Tuning a minibinder against a Streptomyces SGNH domain protein

Our target is an SGNH domain-containing protein from Streptomyces, possibly a single domain of it. The site is a largely helical surface with a hydrophobic middle and charged residues around its rim.

Target sequence: MLVVGDSWARDAASGIAAAFHGKGQVKDASVLACGIRKPINPMPNRHCPDWEREWPALMDKVRPDAVLLSVQWDAAEQQIDPGGKPVTIRDDKARKRFVVNLDRAVRILSRRGTPVYVFGSTFAHVPGSVAVLLSGILLEFSKKYPGVHYLDIYHQLCNDLNQCPKKMSGVPVYGTDVHTSKETKVRLGNWILNSMFHR

Starting binder, 74 residues: VKRFFRIMTTRKARKALRSGILVFRLLKSLGRLGRITRKQLEAIIRDVFADVDFKSEEAKRKFVRDFVRALLRE

Here is the predicted structure of the unmutated complex.
Amino acid sequence: MLVVGDSWARDAASGIAAAFHGKGQVKDASVLACGIRKPINPMPNRHCPDWEREWPALMDKVRPDAVLLSVQWDAAEQQIDPGGKPVTIRDDKARKRFVVNLDRAVRILSRRGTPVYVFGSTFAHVPGSVAVLLSGILLEFSKKYPGVHYLDIYHQLCNDLNQCPKKMSGVPVYGTDVHTSKETKVRLGNWILNSMFHR
Amino acid sequence: VKRFFRIMTTRKARKALRSGILVFRLLKSLGRLGRITRKQLEAIIRDVFADVDFKSEEAKRKFVRDFVRALLRE
Repeated sequence: MLVVGDSWARDAASGIAAAFHGKGQVKDASVLACGIRKPINPMPNRHCPDWEREWPALMDKVRPDAVLLSVQWDAAEQQIDPGGKPVTIRDDKARKRFVVNLDRAVRILSRRGTPVYVFGSTFAHVPGSVAVLLSGILLEFSKKYPGVHYLDIYHQLCNDLNQCPKKMSGVPVYGTDVHTSKETKVRLGNWILNSMFHR
Repeated sequence: VKRFFRIMTTRKARKALRSGILVFRLLKSLGRLGRITRKQLEAIIRDVFADVDFKSEEAKRKFVRDFVRALLRE
């Protein structure tokens, strides 16, 4: 399994690795605060990979049975003007760029018939309107491409009343930062594996 | 819902109204309207107006509440 995208993909990779108990392989190629966005002004201490160039080679090298892609930060931090502040996909231009980039990304990742699983909405860490827009886009891609699957992690981190509690079943959902706790990583990893390989 | 476009005449405000409608329709098509509270729906829609100027935060909350009420009637 290959895991790509932003730091939420790293959380998922950690959970999947733990849930495998050494019986499967996870290649984590995710990059903190990066995904499929193409920033106009590169950040001084963060160099996002040229995924359009690097991911074809990575797919040929790894030959994964499945790909997991996270695009949560891509929905929240798009740069569309030189020297301007990042905008969310609430902006029409930013949303269109995101869709174009996502289309290219899923075509690259799926070109060998490899199933691509996409997720990015957590409601806890992006504005609610952005999370809704992202969910709609990802669902539309899963309808457009038979080999692209939307993983709705909202229902893994929030209850049926759209409450996103800090604890579920007595276990902290998040650690000391915005990322999931160790226990939640394992729970998500098991859920992702069941979603991918439950046939 | 059309009357809100007469009230809000700036380009920013009209973009926000269109985005609010889109977000509401997505929540409906995703089957999530029955899974969130009225306050949560209002918060999600209010977020769409982050860059729109209102007289006060109270005026913004009232406008959004009325807008959400109109969306729910449709």

At the outset, the binder's second helix lies across target Val132, Leu133 and Gly136, while its third helix meets target Ser129 and Arg90. All structures and binding changes here are computed, not measured. Each design makes one or more swaps in the parent sequence, the best binder so far.

Design 1. Is swapping Ser29 to Arg harmful or helpful? Prediction: neither, apparently. Ser29, in the binder's second helix, has no steady partner. Arg forms a salt bridge with target Glu140 but also approaches the positive target Lys143, so attraction and repulsion may cancel. The parent sequence stays.

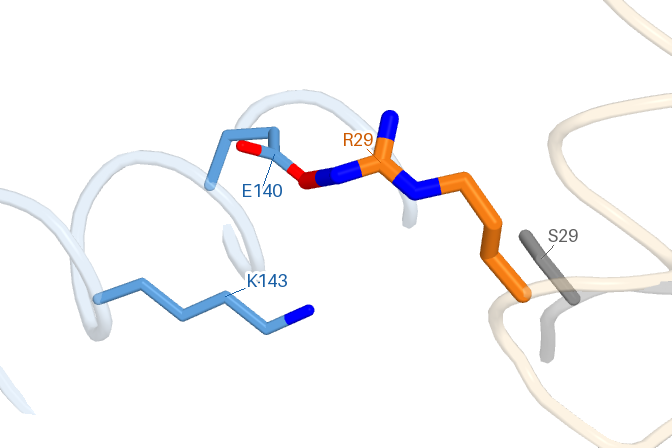
Ser29 to Arg beside target Glu140 and Lys143, with the old side chain gray, the new one orange and target residues blue. The close-ups each come from a single predicted structure, whose polar contacts are dashed; the text follows the consensus of the predictions, so the two can differ.

Design 2. Should we expect Val23 to Ile, Arg32 to Asn and Asp47 to Tyr together to keep, gain or lose binding? Prediction: likely to lose it. In the parent, binder Val23 rests on the hydrophobic middle, while Arg32 pairs with target Asp152 and Asp47 with target Arg90. Both charges disappear, but the variant cannot be placed reliably, and we cannot blame any single swap.

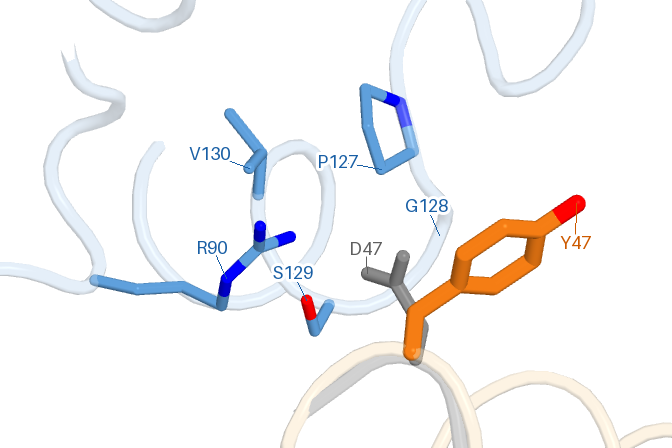
Asp47 to Tyr, laid onto the parent's pose, near target Arg90 and Ser129.

Design 3. Does Ile36 to Leu strengthen the binder's hold? Prediction: no, binding stays roughly where it was. This loop residue trades contact with target Asn162 for the neighboring Leu161, seemingly an even exchange between similar side chains. We keep Ile.

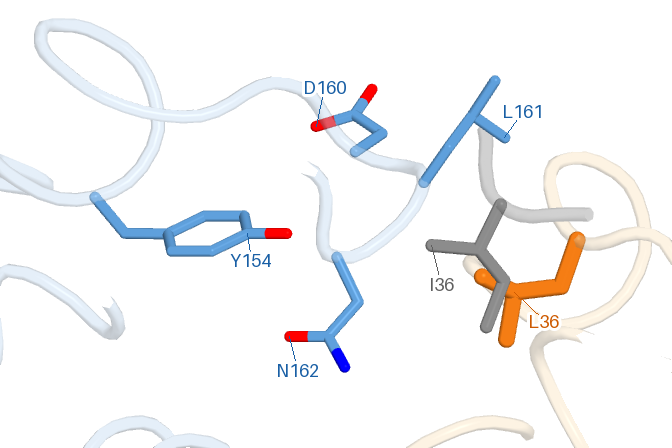
Ile36 to Leu near target Leu161 and Asn162.

Design 4. Could you tell me whether Arg32 to Ser, Arg35 to Leu and Ile36 to Asn are likely to hurt the interaction? Prediction: no, it probably stays the same. These loop swaps remove the arginines that pair with target Asp152 and Asp160, hinting that those salt bridges contribute little. The variant's position is uncertain, however, so that reading is tentative. None is kept.

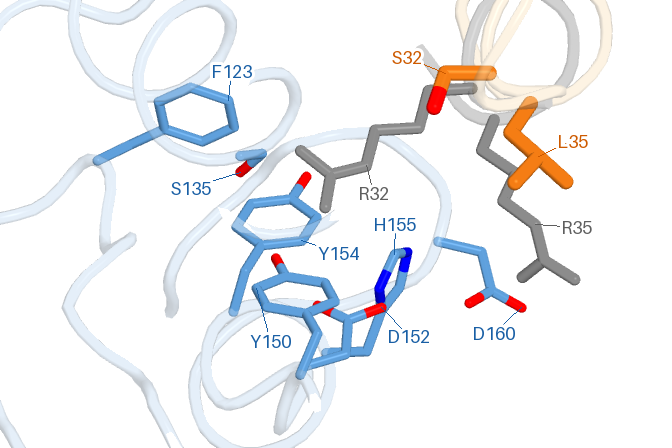
Arg35 to Leu and Arg32 to Ser near target Asp152, His155 and Asp160.

Design 5. Does the binder bind better with Asp47 to Met? Prediction: no, worse. From the binder's third helix, Asp47 forms a salt bridge with target Arg90 and hydrogen bonds to both the backbone and side chain of target Ser129. No dependable pose emerges for Met, but its nonpolar side chain presumably cannot replace that network. Asp stays.

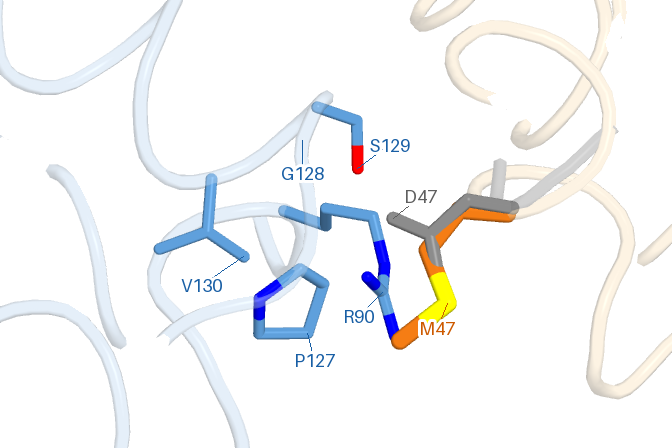
Asp47 to Met, overlaid on the parent's pose, near target Arg90 and Ser129.

Design 6. Is Val23 to Ala harmful or helpful? Prediction: harmful, apparently. Val23, in the binder's second helix, sits against target Ser129, Val132 and Leu133. The smaller Ala probably leaves a gap there, although the new arrangement is unclear. We keep Val.

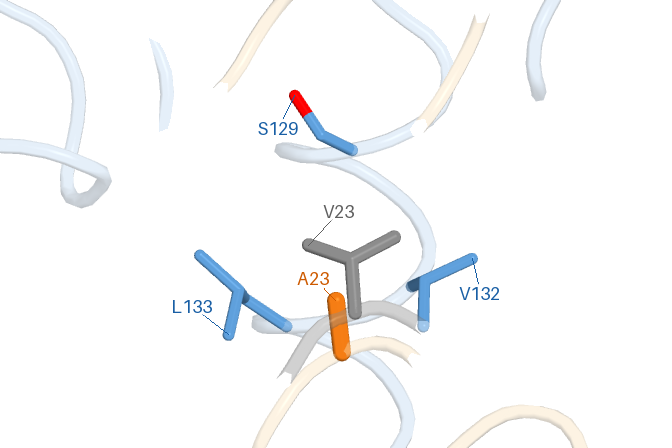
Val23 to Ala facing target Ser129, Val132 and Leu133.

Design 7. Would you expect Lys15 to Arg to keep, gain or lose binding? Prediction: likely to keep it. Lys15, in the binder's second helix, only grazes target Asp92, and Arg finds no lasting partner. Exchanging positive side chains at so loose a contact seems to matter little, and the parent sequence stands.

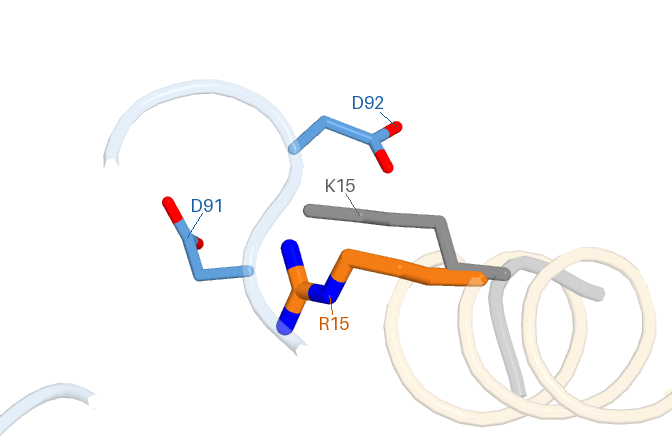
Lys15 to Arg near target Asp91 and Asp92.

Design 8. Does Arg32 to Ile strengthen the hold on the target? Prediction: yes, it strengthens binding. This loop position gives up its salt bridge with target Asp152 and settles against target Phe123 and Leu161. Binder Leu30 also gains contact with target Gly136 and Leu139, while binder Arg35 trades its salt bridge with target Asp160 for a hydrogen bond to target His155. Burying nonpolar surface plausibly pays more here than charge pairs that compete with water. This becomes the parent sequence.

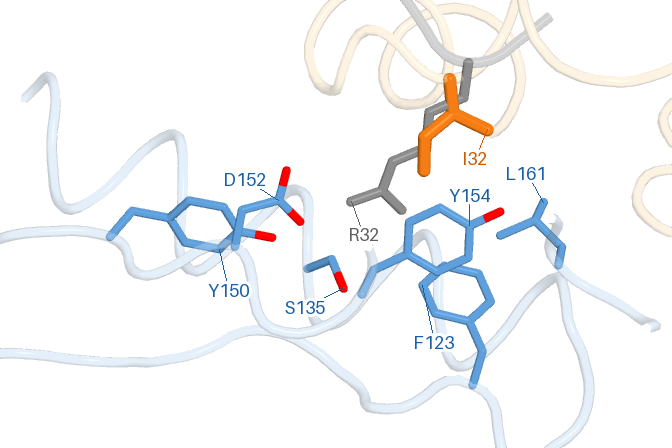
Arg32 to Ile among target Phe123, Asp152 and Leu161.

Design 9. Is Leu22 to Glu likely to hurt the interaction? Prediction: yes, severely. Leu22, in the binder's second helix, leans on target Leu133. The variant has no trustworthy pose, but putting a charge against that nonpolar side chain is probably costly. Leu stays.

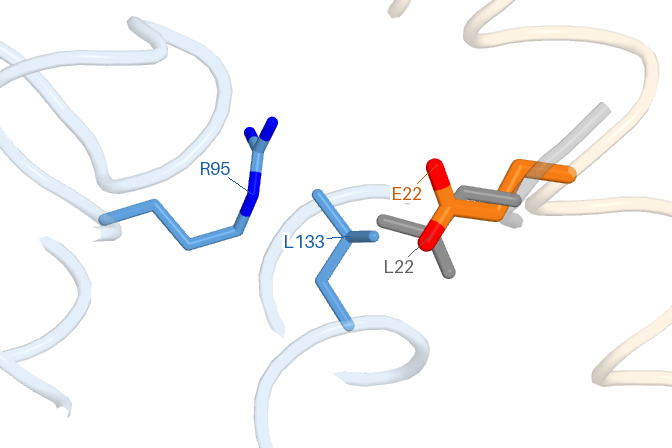
Leu22 to Glu beside target Arg95 and Leu133.

Design 10. Does the binder bind better with Leu30 to Ile? Prediction: no, far worse. From the binder's second helix, Leu30 nestles among target Val132, Ser135, Gly136, Leu139 and Tyr150. Ile is just as large but branches nearer the backbone, which may spoil the fit or strain the helix. Without a reliable structure, that remains an inference. We keep Leu.

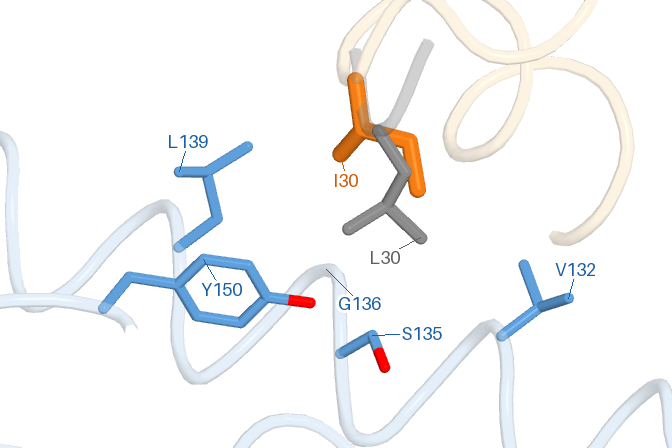
Leu30 to Ile among target Val132, Ser135, Gly136, Leu139 and Tyr150.

Design 11. Is Ser19 to Thr harmful or helpful? Prediction: very helpful, apparently. Ser19, in the binder's second helix, brushes target Arg90, Asp92 and Arg95, and Thr just as lightly touches target Arg90, Arg95 and Leu133. Its extra methyl group may extend the hydrophobic face, but such faint contacts do not explain so large a gain. Thr19 joins Ile32 in the parent sequence.

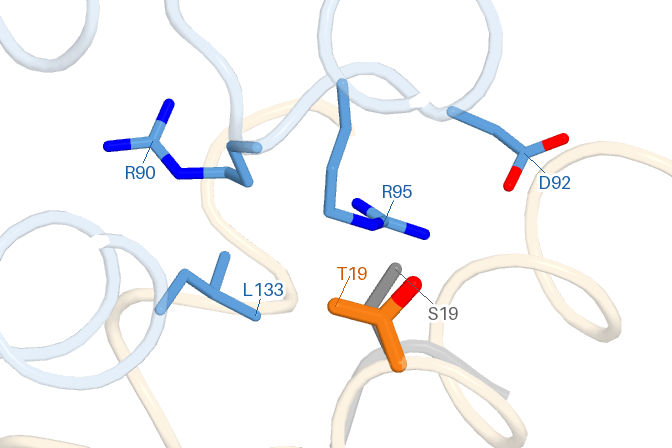
Ser19 to Thr near target Arg90, Asp92, Arg95 and Leu133.

Design 12. Should Asp47 to Leu keep, gain or lose binding? Prediction: likely to lose a great deal. As with Met, the complex cannot be modelled with confidence. A Leu side chain offers neither a charge for target Arg90 nor hydrogen bonds for target Ser129, which probably accounts for the loss. Asp stays.

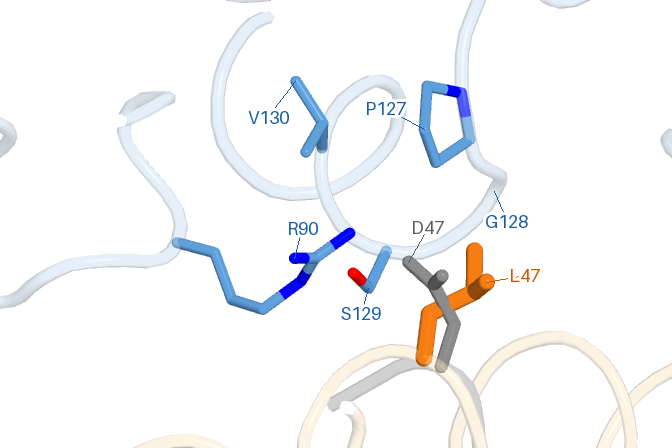
Asp47 to Leu, laid onto the parent's pose, near target Arg90 and Ser129.

Design 13. Do Val1 to Leu, Lys15 to Gln and Ile36 to Leu strengthen the binder's hold? Prediction: yes, they strengthen it. Where Lys had no steady partner, binder Gln15 lies against target Asp91 and Asp92 and hydrogen bonds to the latter's backbone. Nearby, binder Arg18 gains a salt bridge with target Asp92, and binder Thr19 a hydrogen bond to the backbone of target Arg90, though binder Arg35 lets go of target His155. The binder's Leu1 makes no lasting contact, and its Leu36 only skims target Asn162. The new contacts cluster around position 15, but the credit belongs to the set, and all three swaps enter the parent sequence.

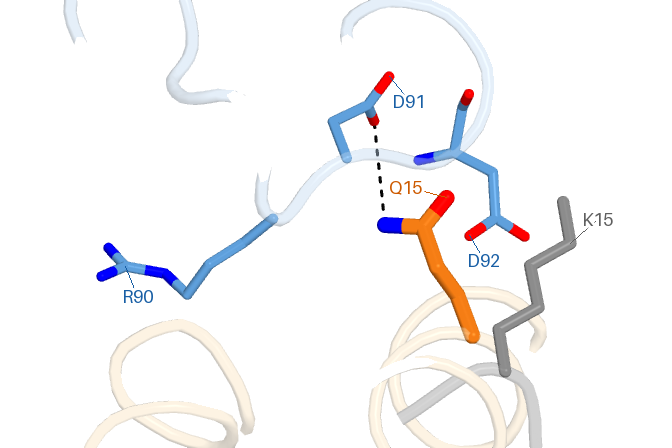
Lys15 to Gln beside target Arg90, Asp91 and Asp92.

Design 14. Can you say whether Arg14 to Gln, Leu26 to Tyr and Ser29 to Arg are likely to hurt the interaction? Prediction: no, it probably stays the same. All lie in the binder's second helix. Position 14 stays out of steady contact, Tyr26 retains Leu's partners and adds target Ile137, and Arg29 again pairs with target Glu140. Added contacts need not improve predicted binding, and the parent sequence is unchanged.

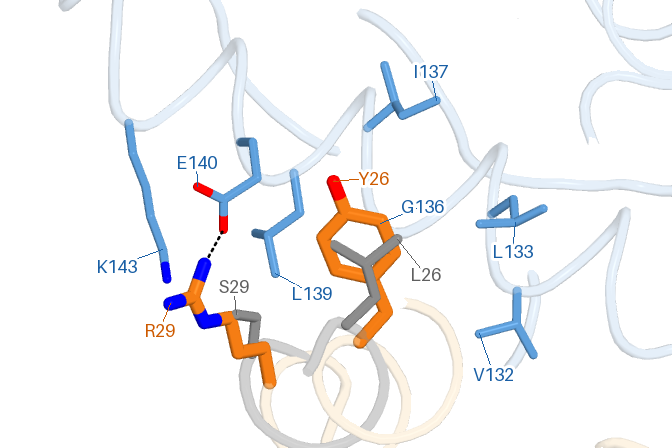
Leu26 to Tyr and Ser29 to Arg near target Leu133, Ile137 and Glu140.

Design 15. Does the binder bind better with Leu22 to Gln, Leu36 to Phe and Asp47 to Asn? Prediction: no, far worse. Binder Leu22 had rested on target Arg95 and Leu133, and Gln makes that spot polar. Asn can still hydrogen bond but lacks the charge to pair with target Arg90, and Phe adds bulk near target Asn162. Earlier losses cast suspicion on positions 22 and 47, but the pose is uncertain and the effects cannot be separated. None is kept.

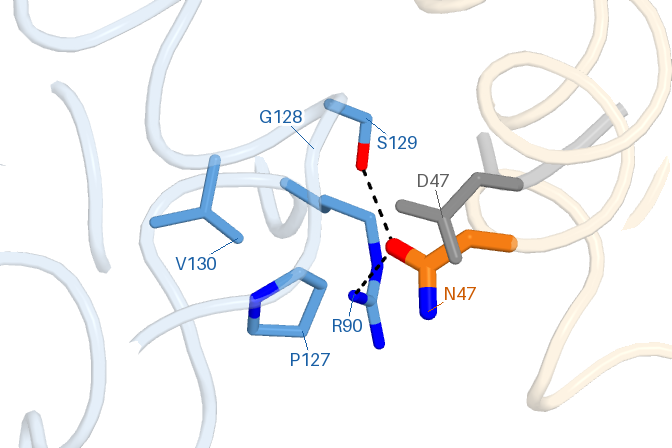
Asp47 to Asn near target Arg90 and Ser129.

The best overall is design 13, carrying Val1 to Leu, Lys15 to Gln, Ser19 to Thr, Arg32 to Ile and Ile36 to Leu. It is predicted to bind far better than the start, with a confidently modelled interface.

Final sequence: LKRFFRIMTTRKARQALRTGILVFRLLKSLGILGRLTRKQLEAIIRDVFADVDFKSEEAKRKFVRDFVRALLRE

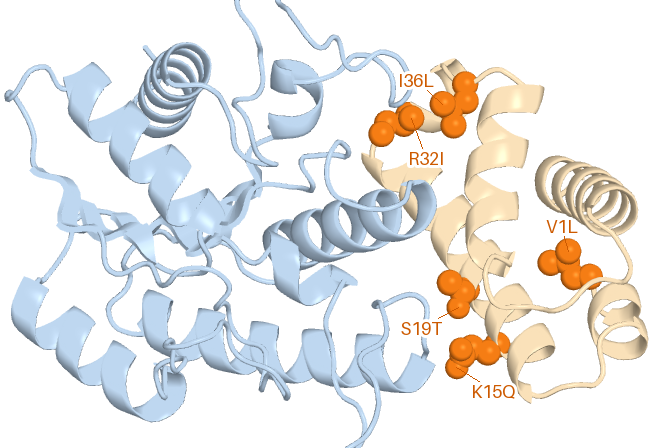
The final complex, with the target pale blue, the binder pale orange and side chains that differ from the start as orange spheres.

So what does this target want from a binder? The predictions favor a hydrophobic helix face, built from binder Leu22, Val23, Leu26, Leu27 and Leu30, over target Val132, Leu133, Gly136 and Leu139. Position 26 appears to tolerate Tyr, and in the adjoining loop, Ile is preferred to Arg at 32. At the polar rim, they favor binder Asp47 against target Arg90 and Ser129, and Thr over Ser at 19. Binder Gln15 and Arg18 engage target Asp92, and binder Asp51 pairs with target Arg90, though their separate contributions are untested.

The predictions argue against a negative charge at binder position 22, a smaller side chain at 23, Ile at 30 or a nonpolar residue at 47. They also show no clear reward for a salt bridge from position 29 to target Glu140.